# Designing a minibinder for DNA-binding protein HU-beta

Target, DNA-binding protein HU-beta: MIFKDERLTYQTYEGPFVNKTELIEHIAKNADISKAAATRALESTIGAVKATLKKGGTVSLVGFGTFAVAERAARKGRNPRTGVAIKINAAKVPKFRPGKALKDALN

Starting minibinder: EHSVSKKELRKATDVLGSAFEKFVEAIDKLDKVEEDDEDYAEAEAELNRAEDNFVVAMGTLILLLENQ

Structure prediction before any mutation:
Amino acid sequence: MIFKDERLTYQTYEGPFVNKTELIEHIAKNADISKAAATRALESTIGAVKATLKKGGTVSLVGFGTFAVAERAARKGRNPRTGVAIKINAAKVPKFRPGKALKDALN
Amino acid sequence: EHSVSKKELRKATDVLGSAFEKFVEAIDKLDKVEEDDEDYAEAEAELNRAEDNFVVAMGTLILLLENQ
Repeated sequence: MIFKDERLTYQTYEGPFVNKTELIEHIAKNADISKAAATRALESTIGAVKATLKKGGTVSLVGFGTFAVAERAARKGRNPRTGVAIKINAAKVPKFRPGKALKDALN
Repeated sequence: EHSVSKKELRKATDVLGSAFEKFVEAIDKLDKVEEDDEDYAEAEAELNRAEDNFVVAMGTLILLLENQ
């Protein structure tokens, strides 16, 4: 699929994205608060996400989804072609998991 | 898909997932660089870009869901 600006551009809303300023304006309007308050709310939210992820926690937003960093422990695995044991190194696996409401909208 | 297609929602969700991965990667990279290292400014700029992309990806998905 081609990027939306050629094919799916709409007069009133042009997904694919808003910039940060437009998002702040949207929050301010819909929550009936100042742009300064919306900015602080957005920046605080991102800061909390960042701090939580650095500690290995999760951030769940009800009605939206969960941002997590899972750790895959170092372990023994097997080469599926040869059956030979191999070492699989530890890794951080960042994952966004859509919540039920988002999944329902996608289906 | 009449105002916002399911395909568009799925793409925005995938973009958000990728932006989140990049955001975590940038956080980790900056943590490994000392503040007085000349690579610190570049790692910080990378984190700022990843943060902005993550925010934009979230905002895009939010607005698409509101127009569903």

All structures and binding effects described here are computed, not measured in a laboratory.

## Round 1

Is predicted binding lost with the binder replacement K11D?

Result: No, it is gained over the starting design. In the binder's first helix, K11 has no lasting target contact, whereas D11 rests against target L8 and Y13. Binder V15 also picks up target T9 and Y10, so the shorter side chain may accommodate the target's N-terminal stretch better. This variant becomes the template, the best design so far, on which the next round builds.

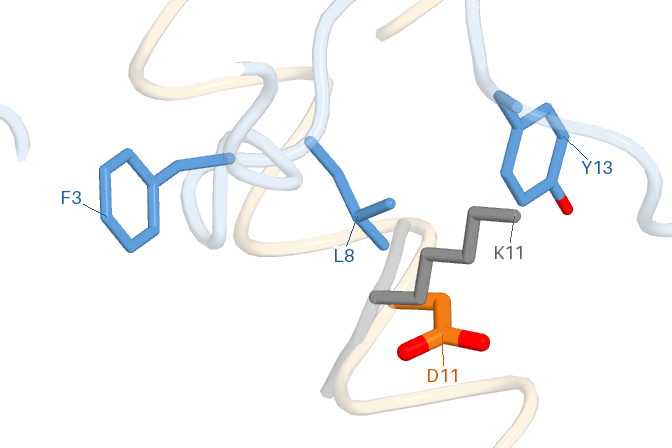
K11D beside target F3, L8 and Y13, with the old side chain gray, the new one orange and target residues blue. The close-ups each come from a single predicted structure, whose polar contacts are dashed; the description keeps to bonds found in a majority of the models.

## Round 2

Is M58L predicted to be favourable or unfavourable for binding?

Result: Neither; it looks neutral. In the binder's second helix, M58 lies against target F64 and F67, while L58 reaches only F64. Leucine probably preserves enough hydrophobic contact, and the template stays.

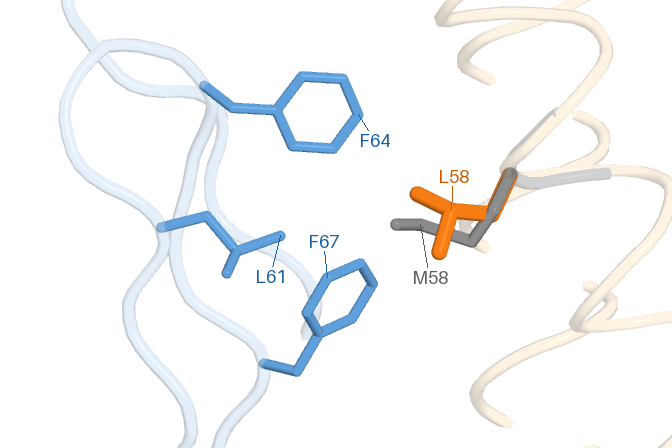
M58L with target L61, F64 and F67.

## Round 3

Is modelled binding enhanced by the E21S, V55I variant?

Result: No, it is essentially unaltered. In the first helix, S21 gives up the glutamate's salt bridge to target R7 and most of its contact with target P94. In the second, the larger I55 keeps target L42 and I46 and adds K20. These effects may be small or may cancel; neither replacement is kept.

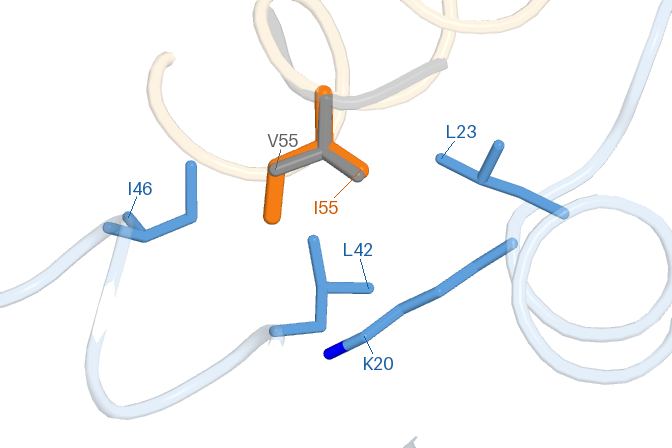
V55I with target K20, L23, L42 and I46.

## Round 4

Is predicted binding lost with I27Q and E51Y?

Result: Yes, it declines sharply. The variant cannot be placed reliably on the target. In the template, binder I27 meets target K50, L53 and K54, while binder E51 touches target I46 and pairs with K50. Losing either the hydrophobic side chain or the charge could be responsible.

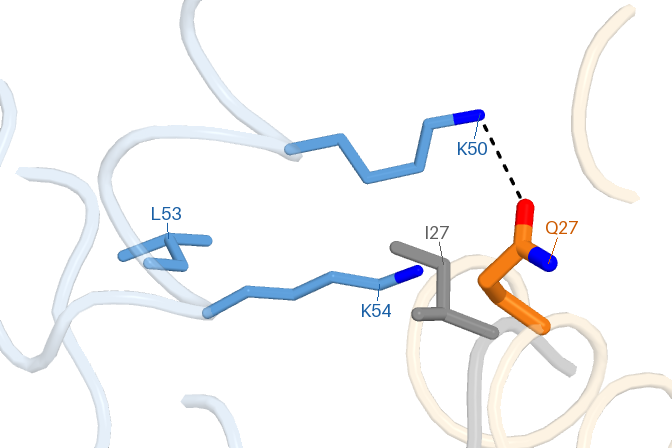
I27Q with target K50, L53 and K54.

## Round 5

Are K6L, A12I, L47I and L63Y together favourable or unfavourable for predicted binding?

Result: Strongly unfavourable. Binder K6 hydrogen-bonds to the backbone of target N107; leucine cannot, and lies against target L106 instead. Binder R10 also loses its hydrogen bond to that L106 backbone. Binder Y63 trades target H26 for P16, I12 settles against target Y13, and position 47 stays peripheral. Weaker anchoring of the target's C-terminus is a plausible cause, though it is not isolated.

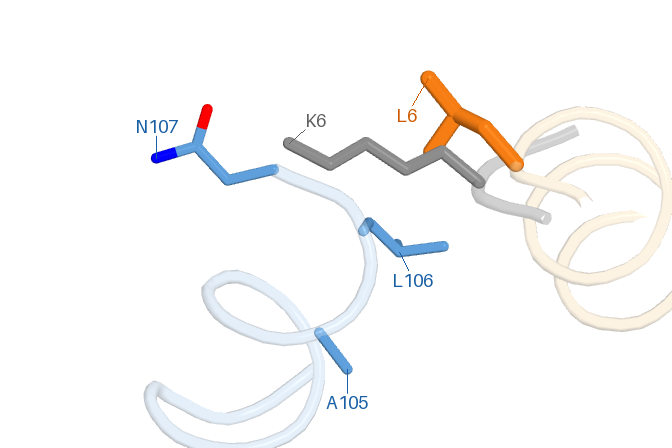
K6L with target A105, L106 and N107.

## Round 6

Does the D28W, D31E, N53W, V55M variant enhance computed binding?

Result: No, it is about the same. Binder W28 exchanges a salt bridge with target K92 for packing against V69, K92 and P94. Binder W53 loses the asparagine's contact with target Y10, M55 trades target I46 for K20, and position 31 still only grazes target K54. The added bulk brings no net benefit, so the template stays.

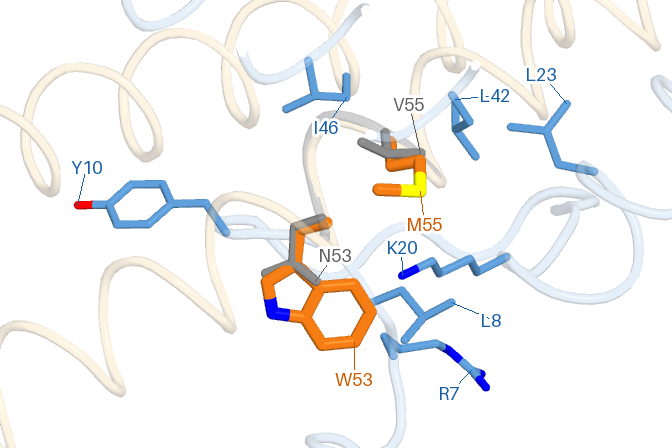
V55M and N53W with target R7, L8, Y10, K20, L23, L42 and I46.

## Round 7

Is predicted binding lost with D14F?

Result: No, it is preserved. In the first helix, D14 only brushes target L8, while F14 packs against it. An aromatic ring suits a leucine neighbour, but this contact apparently adds little and is not carried forward.

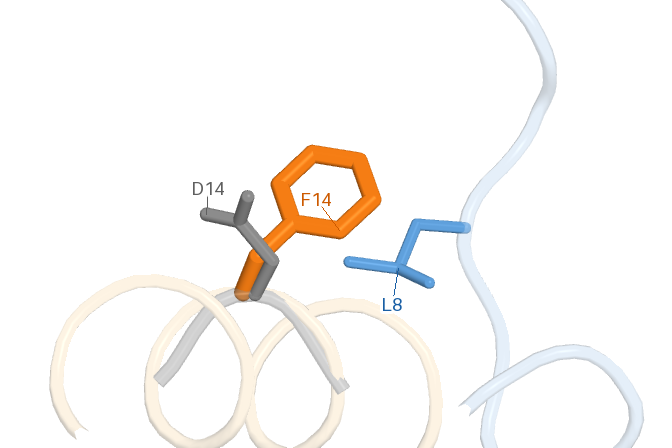
D14F beside target L8.

## Round 8

Is the combination A12R, E21L, E51A and L63E predicted to be favourable or unfavourable?

Result: Very unfavourable. No dependable bound arrangement emerges. The replacements remove the acids that pair binder E21 with target R7 and binder E51 with target K50. They also add charge at position 12, near target Y13, and at 63, where leucine lies against target V18 and H26. Round 3 tolerates losing E21, which makes the other changes likelier suspects.

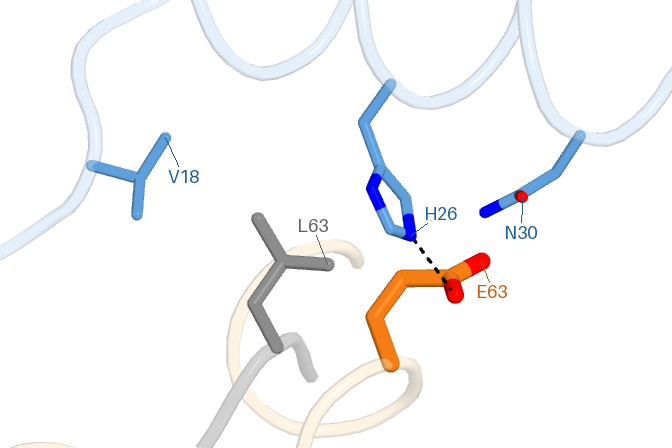
L63E with target V18, H26 and N30.

## Round 9

Is modelled binding enhanced by the S5T, V55A, L61G, I62L variant?

Result: Yes, greatly enhanced. In the second helix, A55 still touches target L42 and I46. G61 gives up the leucine's packing with target F64 and L102, while L62 engages F64, which isoleucine only skims. Binder L9 gains target L102 and L106, and binder F54 gains target I46. Position 5, in a loop, has no stable contact before or after.

Smaller side chains may let the helices seat more closely, although no single replacement can take the credit. All four enter the template, where D11 no longer packs against target L8 and Y13.

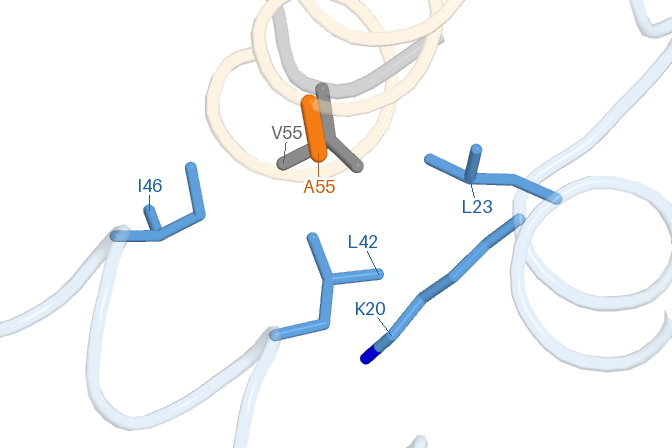
V55A with target K20, L23, L42 and I46.

## Round 10

Is predicted binding lost with H2Q and A55K?

Result: Yes, it falls steeply. Binder K55 keeps target L42 and I46 and forms a salt bridge with E43, but brings its positive charge close to target K20. In the binder's opening loop, Q2 loses the histidine's hydrogen bond to target Q11. Repulsion at a site that accepts uncharged side chains could explain the drop, as could the lost bond.

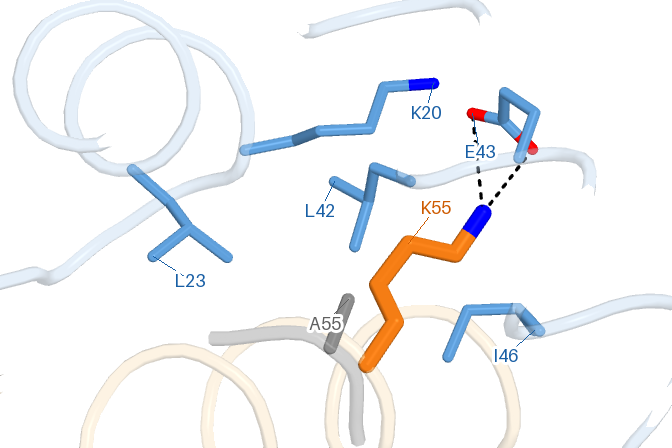
A55K with target K20, L23, L42, E43 and I46.

## Round 11

Are K6M and E21Q favourable or unfavourable for computed binding?

Result: Markedly unfavourable. Binder M6 touches target L106 and N107 but cannot make the lysine's hydrogen bond. Q21 retains target P94, while binder T13 and L16 lose target F96. Since serine is tolerated at 21, suspicion falls mainly on losing K6, echoing round 5.

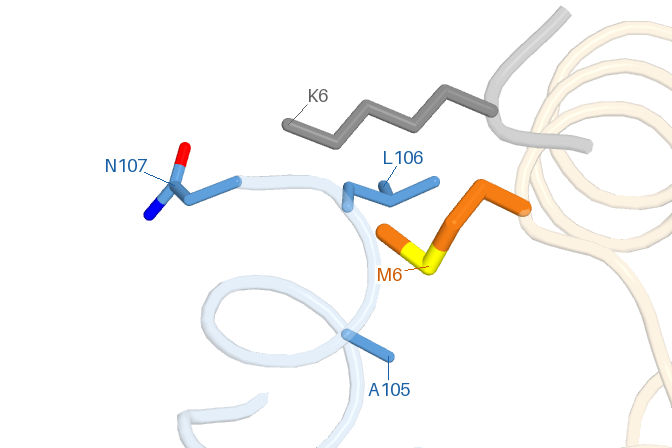
K6M with target A105, L106 and N107.

## Round 12

Does the K6E, L9I, L16I, E51D variant enhance predicted binding?

Result: No, it is greatly diminished. The model finds no trustworthy placement. The replacements reverse the charge of binder K6 and shorten the acid facing target K50. They also reshape binder L9, which meets target L102, A105 and L106, and binder L16, which meets target F64, F67 and F96. Their individual effects cannot be separated.

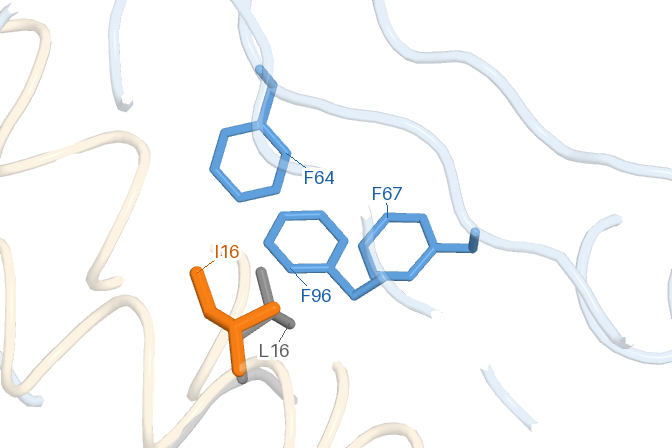
L16I with target F64, F67 and F96.

## Round 13

Is modelled binding lost with F20D, I27T, E51V and L65A?

Result: Yes, it declines severely. The bound position is again uncertain. Binder F20 fills a largely hydrophobic site formed by target L53, F67, A68, P94 and K95, where burying aspartate is probably costly. The other replacements remove the salt bridge to target K50 and shrink the side chains facing target K54 (position 27) and F64 and L102 (position 65). Any may contribute.

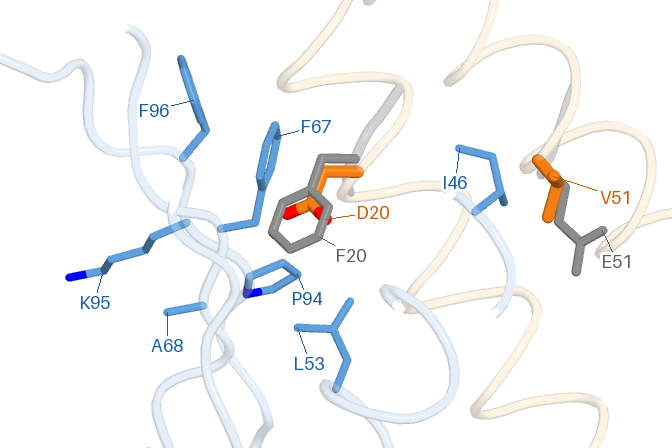
F20D and E51V, laid onto the template's pose, with target I46, L53, F67, A68, P94, K95 and F96.

## Round 14

Is L63P predicted to be favourable or unfavourable for binding?

Result: Unfavourable. Binder L63 rests on target F17 and H26, whereas P63 holds no lasting contact. Proline also lacks the backbone NH that a helix needs for hydrogen bonding, so it may distort the end of the second helix.

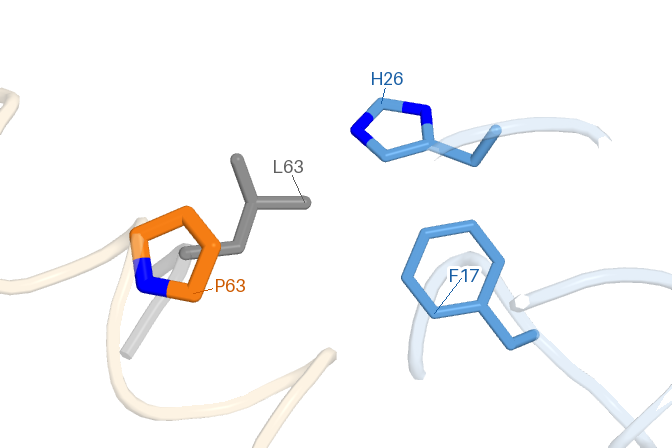
L63P with target F17 and H26.

## Round 15

Is computed binding enhanced by the E8R variant?

Result: No, it is diminished. In the first helix, E8 only grazes target Y13 and R8 has no steady partner, so direct contacts do not explain the decline. Nearby, binder K6, L9 and T13 lose packing with target N107, A105 and F96 respectively, suggesting an indirect effect.

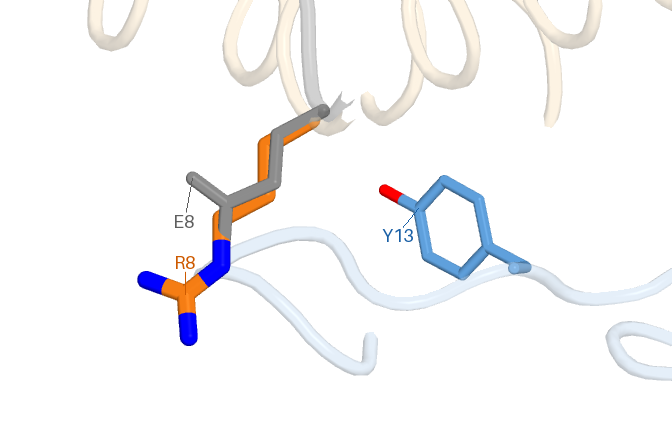
E8R beside target Y13.

## Round 16

Is predicted binding lost with L16V?

Result: No, it is preserved. Like leucine, binder V16 touches target F64, F67 and F96. This aromatic cluster appears to accept a smaller hydrophobic partner, but without a gain the template keeps L16.

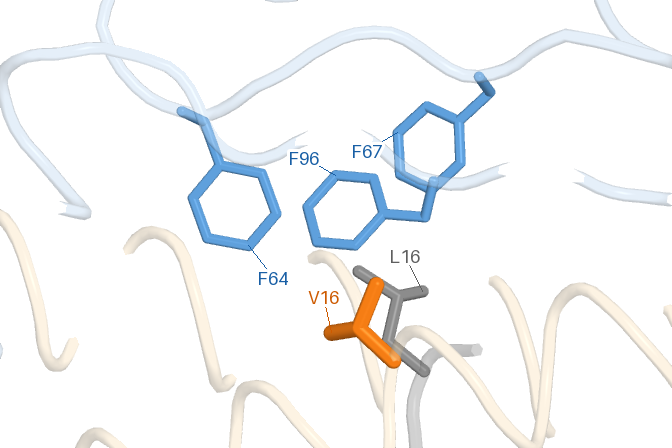
L16V with target F64, F67 and F96.

## Round 17

Is F54W favourable or unfavourable for modelled binding?

Result: Neither; it appears neutral. In the second helix, W54 keeps the phenylalanine's contacts with target V49 and F67 but loses I46. Binder F23 and I27 gain target L53, perhaps compensating. The template is unchanged.

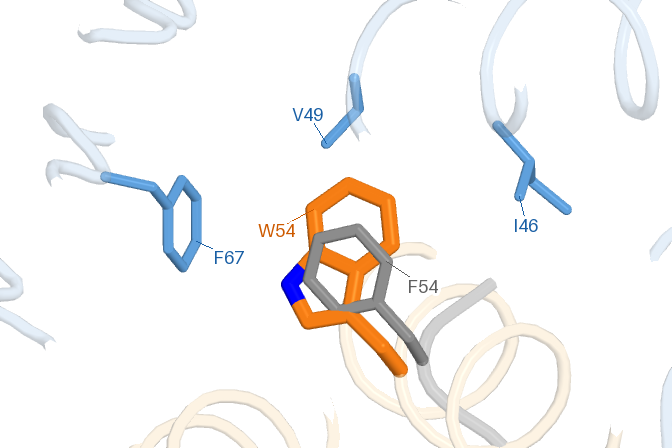
F54W with target I46, V49 and F67.

## Round 18

Is predicted binding enhanced by the F20Y, V24A variant?

Result: No, it is reduced. Binder Y20 keeps the phenylalanine's partners, adds target F96 and hydrogen-bonds to the backbone of target A68. A helical turn away, A24 keeps target P94 but loses V69. The cost of burying a hydroxyl, the lost packing, or both may outweigh the new bond.

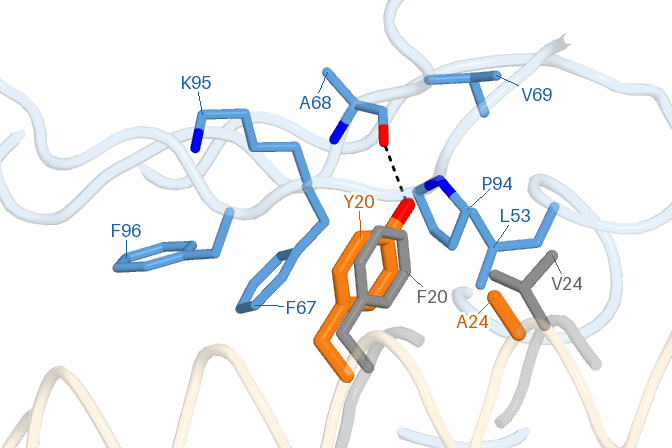
F20Y and V24A with target L53, F67, A68, V69, P94, K95 and F96.

## Round 19

Is computed binding lost with E25F and L65F?

Result: No, it is gained. In the first helix, E25 has no stable contact, whereas F25 lies against target P94. Near the end of the second, F65 keeps the leucine's contacts with target F64 and L102 and adds G63 and A101. Both rings plausibly cover more nonpolar surface, though their shares are unknown. Both enter the template.

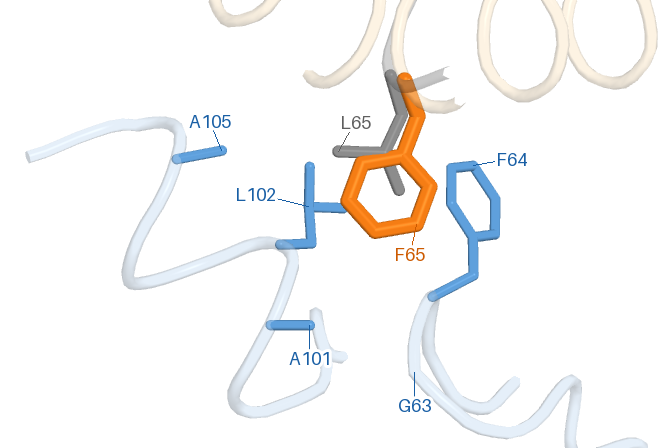
L65F with target G63, F64, A101, L102 and A105.

## What the predictions favour

The best design overall carries S5T, K11D, E25F, V55A, L61G, I62L and L65F. It is predicted to bind far better than the start, with a confidently modelled interface.

Final sequence: EHSVTKKELRDATDVLGSAFEKFVFAIDKLDKVEEDDEDYAEAEAELNRAEDNFAVAMGTGLLLFENQ

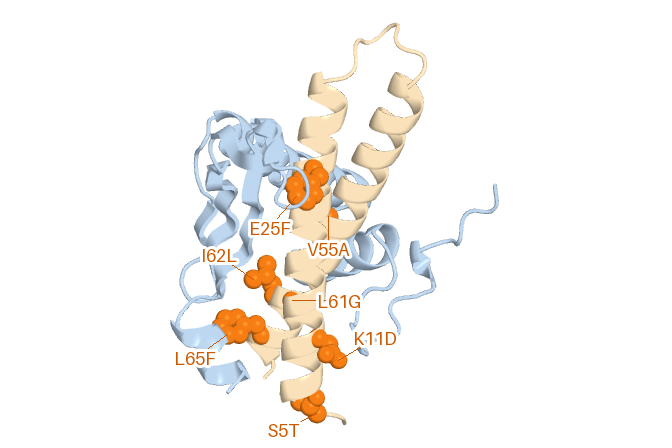
The final complex, with the target pale blue, the binder pale orange and side chains that differ from the start as orange spheres.

The predictions favour a hydrophobic core, with binder L16, F20, F54, M58 and L62 covering the target surface around F64, F67 and F96. Valine at 16, tryptophan at 54 and leucine at 58 are each tolerated. Binder L9 and F65 extend the core towards target L102, while V24 and F25 cover target P94. The best designs combine small residues at 55 and 61 with leucine at 62.

At the edges, the predictions favour aspartate over lysine at binder position 11, glutamate over arginine at 8, and leucine at 63 against target F17. They also support keeping binder K6 for its hydrogen bond to target N107, E51 for its salt bridge to target K50, and a hydrophobic I27. Every variant that replaces one of these three fares far worse, though always with other replacements present.

The predictions argue against proline at binder position 63 and, less conclusively, against positive charge at 55 and polar groups at 20. Extra bulk or a new hydrogen bond does not by itself ensure better predicted binding.